# Shaping a helical minibinder against a bacterial porin

The target is a porin family protein from Gammaproteobacteria, possibly a single domain of it. The site lies mostly on beta strands and includes both hydrophobic and polar side chains. The binder is a 68-residue minibinder with two helices. All structures and binding effects described here come from computation rather than measurement.

Target sequence: MNRLTVALMTALCSSTLFAAEKPYVGIDYQMGTYTQNNTDVNPEAFRLRAGTEINSYLGVEAQAGFGTASDTLSITGGTVDIKVDSFYSIFIRPQLNISNAIDVFALLGGTYIDVSSTSSIASNNNSGFTHTASYGAGIDFNIKNGVRIGADFVQYMDDYNAVSLGIRIPVH

Starting binder: DLKAFLEASLELMEDRYEFMKRRLEAAERELARRPDDERLRRRVENDRFGVEAMKAFIELYKRTIAQL

The two are predicted to dock like this:
Amino acid sequence: MNRLTVALMTALCSSTLFAAEKPYVGIDYQMGTYTQNNTDVNPEAFRLRAGTEINSYLGVEAQAGFGTASDTLSITGGTVDIKVDSFYSIFIRPQLNISNAIDVFALLGGTYIDVSSTSSIASNNNSGFTHTASYGAGIDFNIKNGVRIGADFVQYMDDYNAVSLGIRIPVH
Amino acid sequence: DLKAFLEASLELMEDRYEFMKRRLEAAERELARRPDDERLRRRVENDRFGVEAMKAFIELYKRTIAQL
Repeated sequence: MNRLTVALMTALCSSTLFAAEKPYVGIDYQMGTYTQNNTDVNPEAFRLRAGTEINSYLGVEAQAGFGTASDTLSITGGTVDIKVDSFYSIFIRPQLNISNAIDVFALLGGTYIDVSSTSSIASNNNSGFTHTASYGAGIDFNIKNGVRIGADFVQYMDDYNAVSLGIRIPVH
Repeated sequence: DLKAFLEASLELMEDRYEFMKRRLEAAERELARRPDDERLRRRVENDRFGVEAMKAFIELYKRTIAQL
């Protein structure tokens, strides 16, 4: 085994030793905007997060969201209720510490999301998962002992984006 | 300013919580008029989950900022 091979294996092992340096979970309130035909509706959801920092400037995060309230669009002859049923996302999460208490971050990844519509006049209700690229950005405040409170904006799909407010708690 | 952000966020969530309770009450009245309507039952279940989740979330948020 030559020195280059040993160096590559050592680097990979070192990278894996740092892969889960600061694991965390989070819970968030999500205020969504779904746009159809230049008309916005605002379904609501709660979001769970699990992730870890790989190093001081990069992390990975998984999200799961579950809709609560629908919002209603008016259509010819009736209404349509729009609800986020659920979504599941995976992001890479680059971050910058801009002070002792404040981090800013970006989210780049993809989402599987189910937005359902329920019509008052049509017999067919529409739902189903769509996969899509997603991106976002946000700010975290470091409270104490690794706990963060923050807000982010995520464009989960072309027609759906959300602002989320929440809490991130370290897992020991 | 962190304090201003936290106070504004909490006020927004408290106002939203009160709205969610009113929305649940309206949905419950509609369901009482049509108790076998699956669409209305699901709406009430979703709205109730939202009210309970928001209540728990606000309590956790308040406890978290009290650590400051």

Each round changes the reference, the best design so far, which is at first the starting binder. Changed residues always belong to the binder.

## Round 1

Does the binder hold more tightly with arginine in place of Ala53 and isoleucine in place of Met54? No, predicted binding is far weaker. Both original residues rest on the target's Phe46, and Met54 also meets its Tyr29. The variant has no reliable pose; a long, charged side chain may suit this aromatic patch poorly.

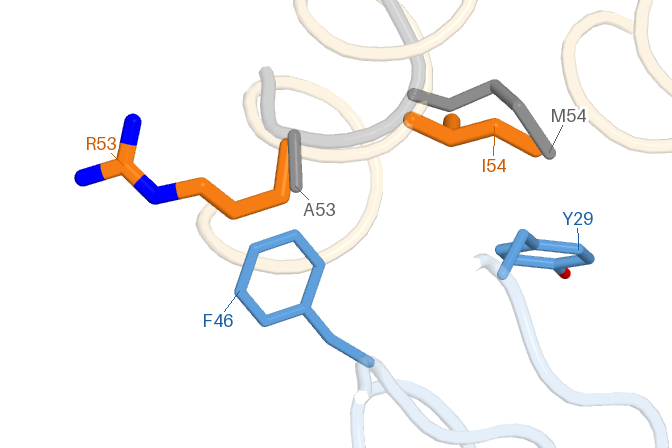
Arg53 and Ile54 by the target's Tyr29 and Phe46, with old side chains gray, new ones orange and target residues blue. Here and below, any dashes link polar atoms that lie close in one sampled model; the text goes by what most predictions agree on, which may be fewer bonds.

## Round 2

What should we expect from asparagine in place of Ser9 and leucine in place of Phe49? Binding is likely to be greatly impaired. Ser9 only grazes the target's Leu165, while Phe49 lies against its Thr68. The binder now shifts, leaving Asn9 without a lasting partner and Leu49 at the target's Asn2, Arg3 and Val6.

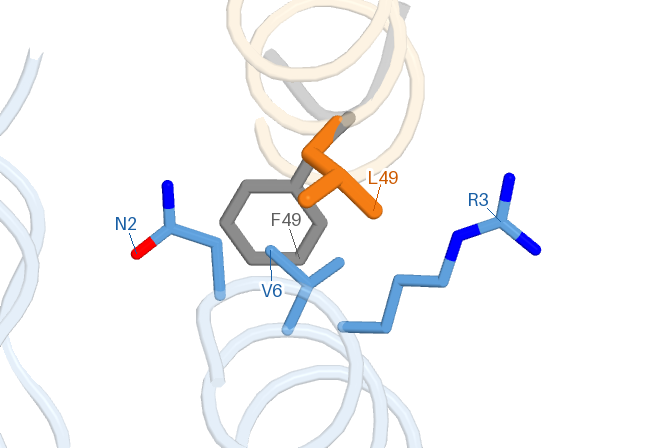
Leu49 by the target's Asn2, Arg3 and Val6, with the old binder laid onto the new pose.

## Round 3

Would histidine in place of Arg39, with tryptophan in place of Tyr61, mature affinity? No, predicted affinity erodes sharply. Arg39 forms a salt bridge with the target's Asp81, and Tyr61 lies against its Ile149 and Ile167. No dependable pose emerges, so we cannot separate the effect of losing the charge from that of enlarging the ring.

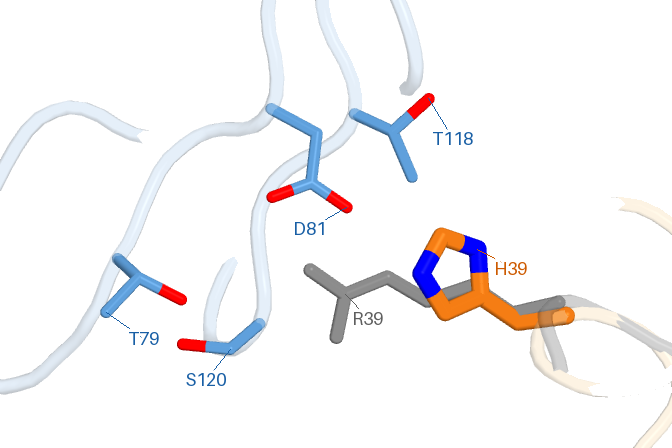
His39, superimposed on the earlier pose, near the target's Thr79, Asp81, Thr118 and Ser120.

## Round 4

Is binding better or worse with asparagine in place of Arg16 and glutamate in place of Asp47? Much worse, by prediction. Arg16 pairs with the target's Glu44, whereas Asp47 just brushes its Ala69. The variant finds no convincing pose, perhaps because short, neutral asparagine cannot supply that salt bridge.

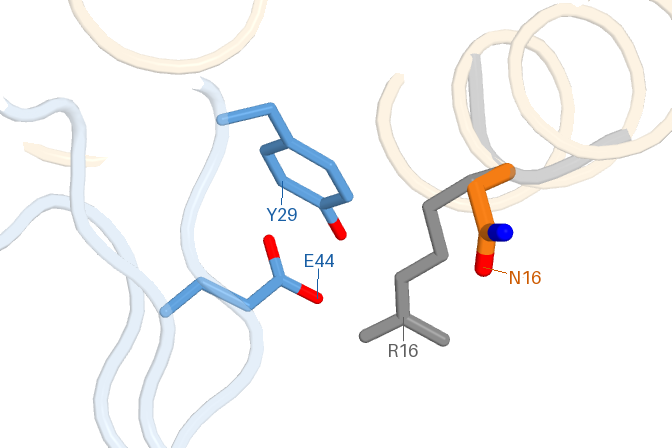
Asn16, superimposed on the earlier pose, near the target's Tyr29 and Glu44.

## Round 5

Do asparagine in place of Arg16, tyrosine in place of Asp47, lysine in place of Ala53 and isoleucine in place of Thr64 help or hurt? Together they are predicted to hurt greatly. Thr64 normally meets the target's Ile149 and Ile167, but here the pose is unresolved. Two suspects recur: removing Arg16, and placing a positive charge beside the target's Phe46.

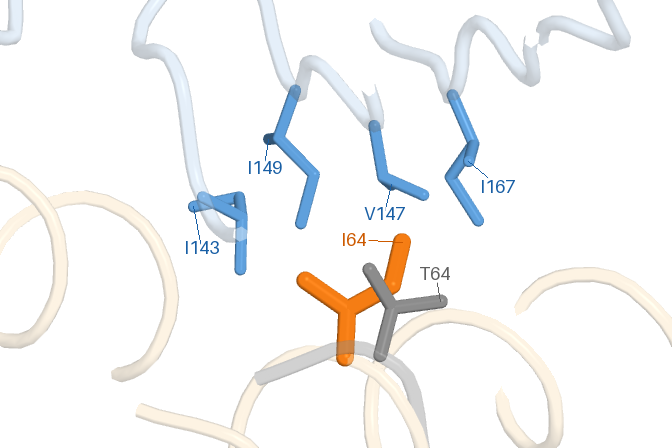
Ile64, superimposed on the earlier pose, near the target's Ile143, Val147, Ile149 and Ile167.

## Round 6

Does binding suffer with histidine in place of Ala53 and alanine in place of Leu68? No, the predicted effect is essentially neutral, and the reference stays. His53 still meets the target's Phe46, and Ala68 its Ile143. Position 53 apparently has room for a larger, mostly uncharged side chain.

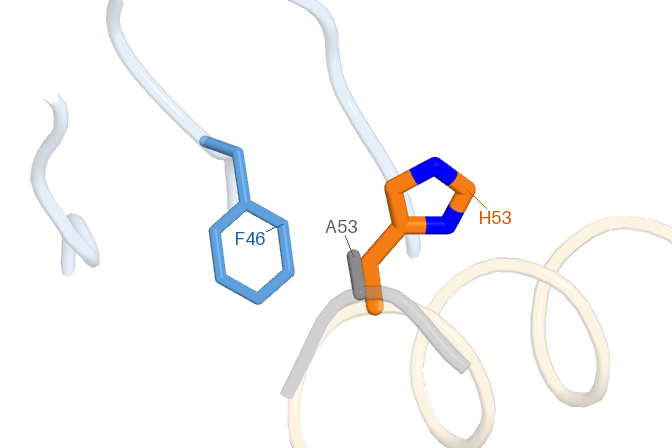
His53 beside the target's Phe46.

## Round 7

Does the binder hold more tightly with arginine in place of Phe19 and leucine in place of Gln67? Yes, predicted binding is tighter, and this becomes the reference. Neither residue at position 19 keeps a target contact. Leu67 skims the target's Ile143 and Lys144, as glutamine does, and now Val147 too. Elsewhere, the binder's Arg16 gains a hydrogen bond to the target's Tyr29. Leucine may suit its hydrophobic neighbors, but such light contacts explain little.

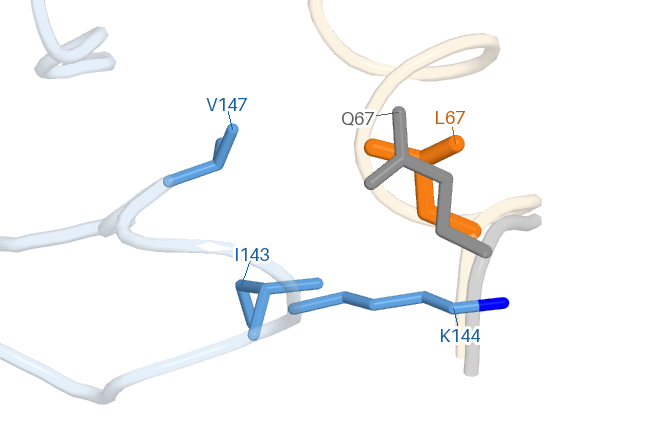
Leu67 near the target's Ile143, Lys144 and Val147.

## Round 8

What should we expect from histidine in place of Gly50 and leucine in place of Thr64? Binding is likely to be severely impaired. The pose changes: His50 hydrogen-bonds to the target's Ser86, and Leu64 lands among its Leu17, Val25, Ala50 and Val171. Gly50 sits near the target's Phe46 and Thr68 in the reference, where a ring may not fit.

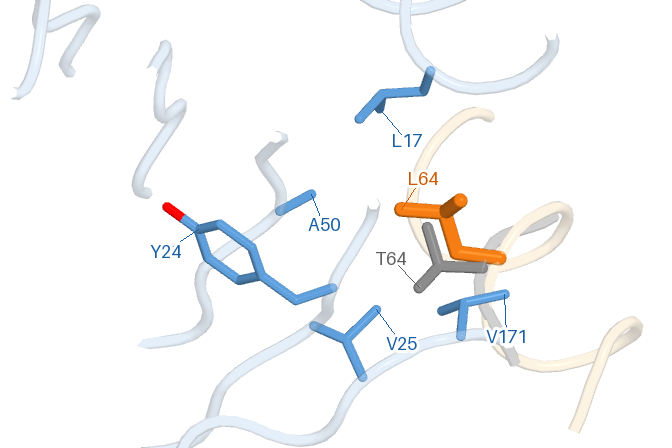
Leu64 near the target's Leu17, Val25, Ala50 and Val171, with the old binder laid onto the new pose.

## Round 9

Would valine in place of Leu6, with asparagine in place of Arg39, mature affinity? No, predicted affinity stays about flat, and neither is kept. Val6 scarcely reaches the target's Ile149, though the binder's Leu2 and Phe5 now do, perhaps compensating. Asn39 gives up the hydrogen bond to the target's Thr79 and the salt bridge to its Asp81, so these appear dispensable here.

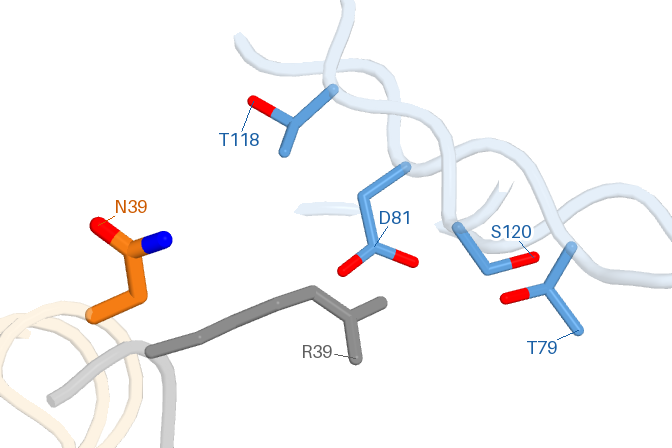
Asn39 near the target's Thr79, Asp81, Thr118 and Ser120.

## Round 10

Is binding better or worse with tyrosine in place of Leu2, phenylalanine in place of Arg23, lysine in place of Ala56 and glycine in place of Leu60? The predicted drop is large. Ala56 has no regular partner, but Leu2, Arg23 and Leu60 engage the target's Phe141, Glu44 and Ile167, respectively. No trustworthy pose remains. Lost charge, altered packing and a helix loosened by glycine could all contribute.

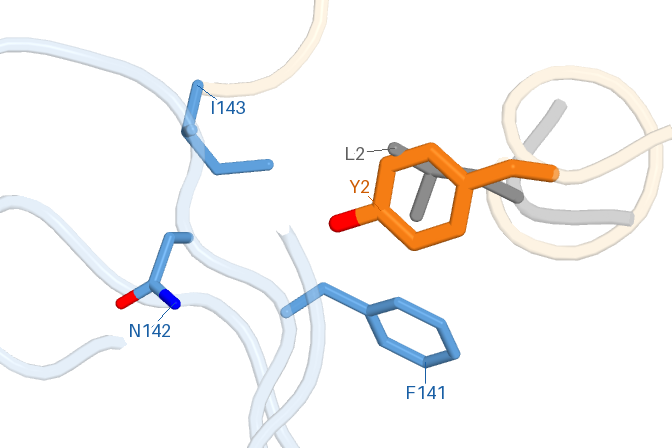
Tyr2, superimposed on the earlier pose, near the target's Phe141, Asn142 and Ile143.

## Round 11

Do aspartate in place of Asn46 and asparagine in place of Asp47 help or hurt? They are predicted to help, and both join the reference. Two glancing contacts become specific: Asp46 forms a salt bridge with the target's Lys83, and Asn47 hydrogen-bonds to its Ser70, backbone included. Moving the negative charge by one position seems to give each residue a suitable partner, even as the binder's Arg16 and Met20 leave the target's Tyr29.

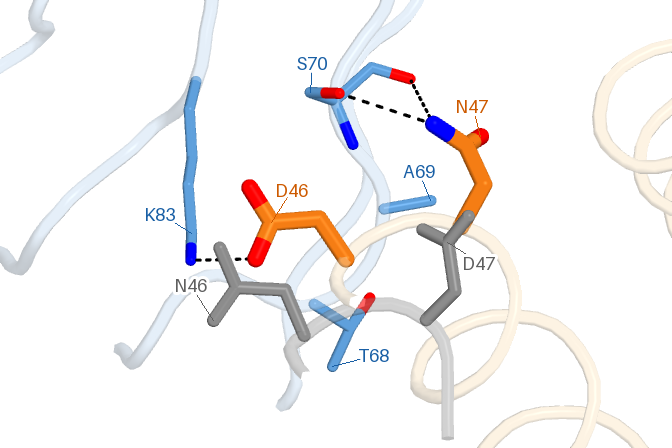
Asp46 and Asn47 with the target's Thr68, Ala69, Ser70 and Lys83.

## Round 12

Does binding suffer with valine in place of Met20 and serine in place of Arg39? Yes, heavily, according to the prediction. Val20 still meets the target's Glu44. Ser39 loses the bonds to its Thr79 and Asp81 and most packing along Thr118 to Ser120, while the binder's Arg43 also loses contacts. Yet round 9 tolerates losing Arg39, so the cause may be valine, the combination, or a greater reliance on arginine in this reference.

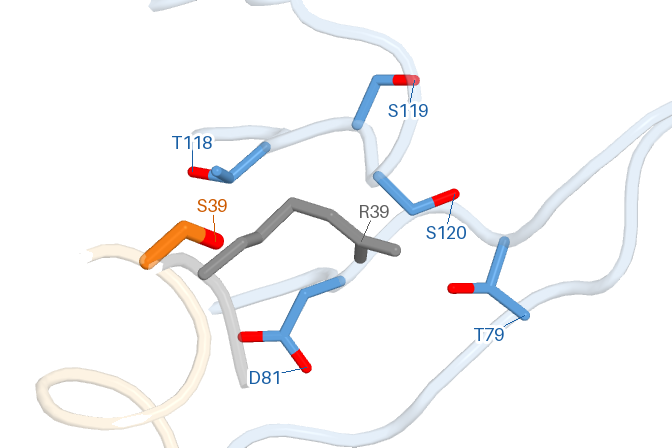
Ser39 near the target's Thr79, Asp81 and Thr118 to Ser120.

## Round 13

Does the binder hold more tightly with methionine in place of Arg42, Phe49 and Phe57, and phenylalanine in place of Tyr61? No, modelled binding is far weaker. Met42 loses a faint touch on the target's Thr118, but Met49 keeps its Thr68, Met57 its Asp28 and Tyr29, and Phe61 its Ile149. Flexible methionines may pack less well than flat rings. The binder's Arg43 also loses hydrogen bonds to the target's Thr72 and Thr79.

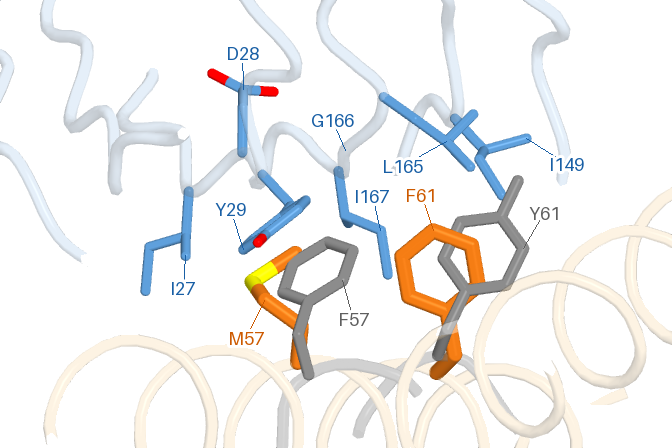
Met57 and Phe61 near the target's Ile27 to Tyr29, Ile149 and Leu165 to Ile167.

## Round 14

What should we expect from proline in place of Leu2, isoleucine in place of Leu12, and valine in place of both Ala53 and Thr64? Binding is likely improved, and all four enter the reference. Pro2 keeps the target's Phe141 and Ile143, and Ile12 its Met31. Val53 adds the target's Tyr29 to an existing contact with Thr68, while Val64 loosens against its Ile167. The binder's Arg23 also gains a salt bridge to the target's Glu44. Valine may fill the space at 53 better, but no change is tested alone.

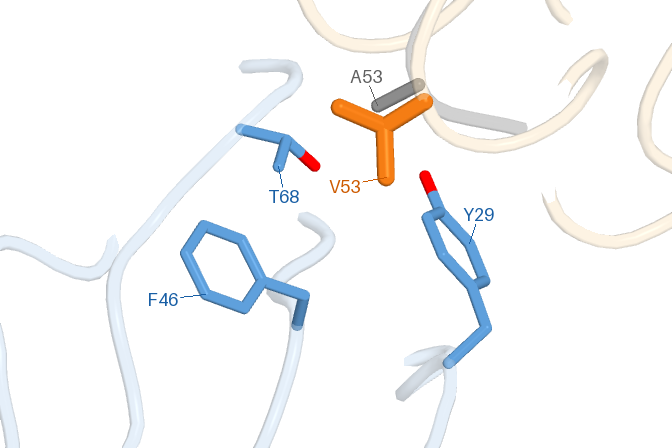
Val53 near the target's Tyr29, Phe46 and Thr68.

## Round 15

Would histidine in place of Leu6, with alanine in place of Leu60, mature affinity? No, predicted affinity erodes. His6 still meets the target's Ile149, but brings a polar ring to a hydrophobic partner. Ala60 hardly reaches the target's Ile167. Both changes plausibly weaken packing on these strands.

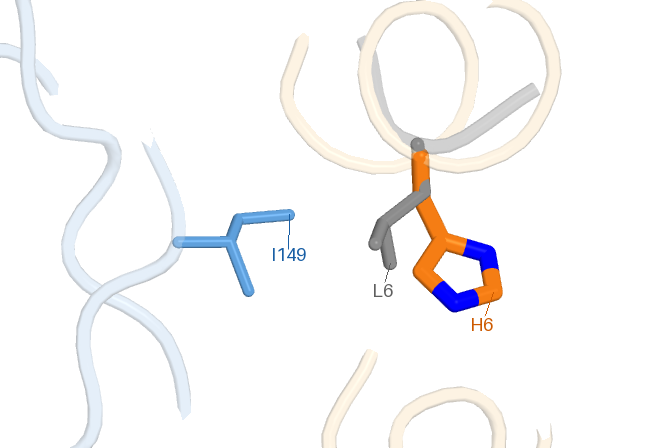
His6 beside the target's Ile149.

## Round 16

Is binding better or worse with tryptophan in place of Pro2 and phenylalanine in place of Gly50? Far worse, the prediction says. The binder shifts, with Trp2 trading the target's Ile143 for Ile102 and Phe50 pressing on its Thr68. The binder's Phe5 loses the target's Ile139, Ile149 and Gly150. As in rounds 8 and 10, rings at 50 or 2 may be too bulky.

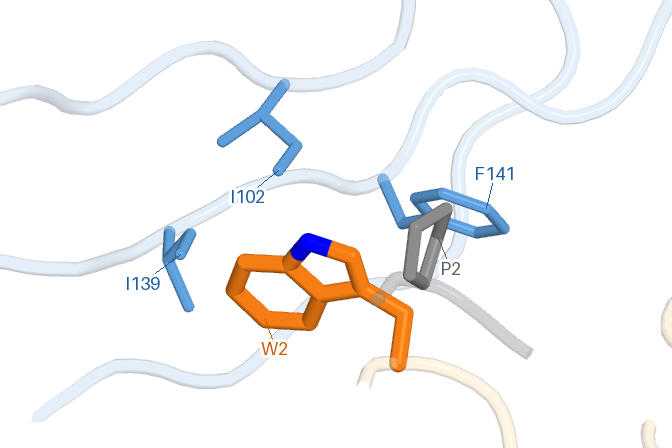
Trp2 near the target's Ile102, Ile139 and Phe141, with the old binder laid onto the new pose.

## Round 17

Do glutamine in place of Phe57 and phenylalanine in place of Leu67 help or hurt? They are predicted to hurt badly. Gln57 hydrogen-bonds to the backbone of the target's Asp28 and meets its Tyr29 and Phe46, but loses Ile27. Phe67 adds a backbone hydrogen bond to the target's Lys144. These polar gains probably cannot replace an aromatic ring at 57.

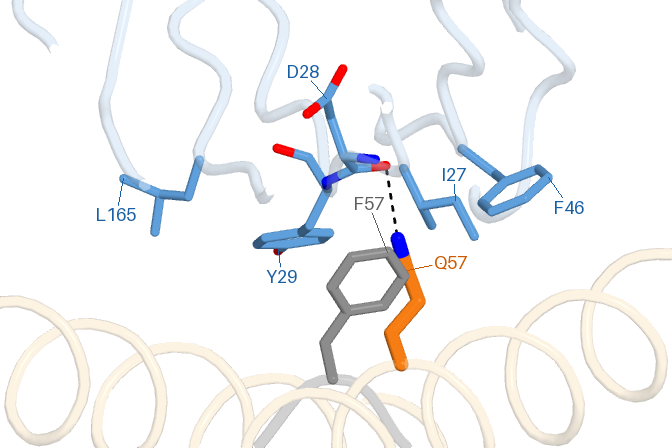
Gln57 near the target's Ile27 to Tyr29, Phe46 and Leu165.

## What this target wants from a binder

The best design comes from round 14 and carries the changes of rounds 7, 11 and 14. Its predicted binding is far better than the starting binder's, with a confidently modelled interface.

Final binder: DPKAFLEASLEIMEDRYERMKRRLEAAERELARRPDDERLRRRVEDNRFGVEVMKAFIELYKRVIALL

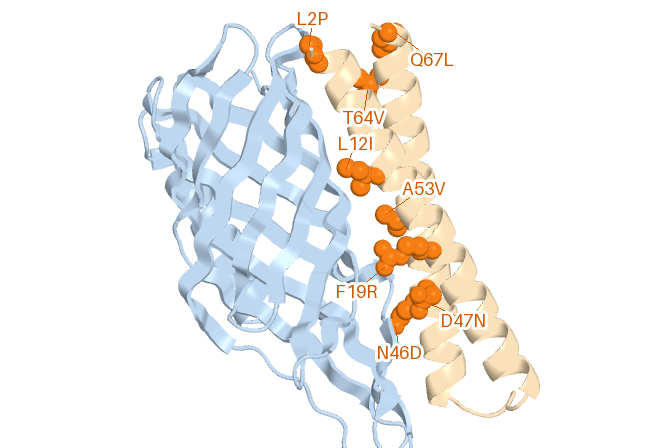
The final complex, with the target pale blue, the binder pale orange and side chains that differ from the start as orange spheres.

The predictions favor hydrophobic packing along the strands. The binder's Pro2, Phe5 and Leu6 cover the target's Phe141 and Ile149 region, and its Leu60 and Tyr61 meet the target's Ile167. The binder's Phe49, Val53, Met54 and Phe57 cover the patch around the target's Tyr29, Phe46 and Thr68.

They also favor matched polar partners: binder Arg16 and Arg23 for target Glu44, binder Asp46 for target Lys83, and binder Asn47 for target Ser70. The binder's Arg39 and Arg43 both pair with the target's Asp81, though the need for Arg39 is uncertain.

On the binder, the predictions discourage rings at 2 and 50, positive charge at 53, shrinking Leu60, and giving up Arg16 or the rings of Phe49 and Phe57. Because every round combines changes, these preferences remain inferences.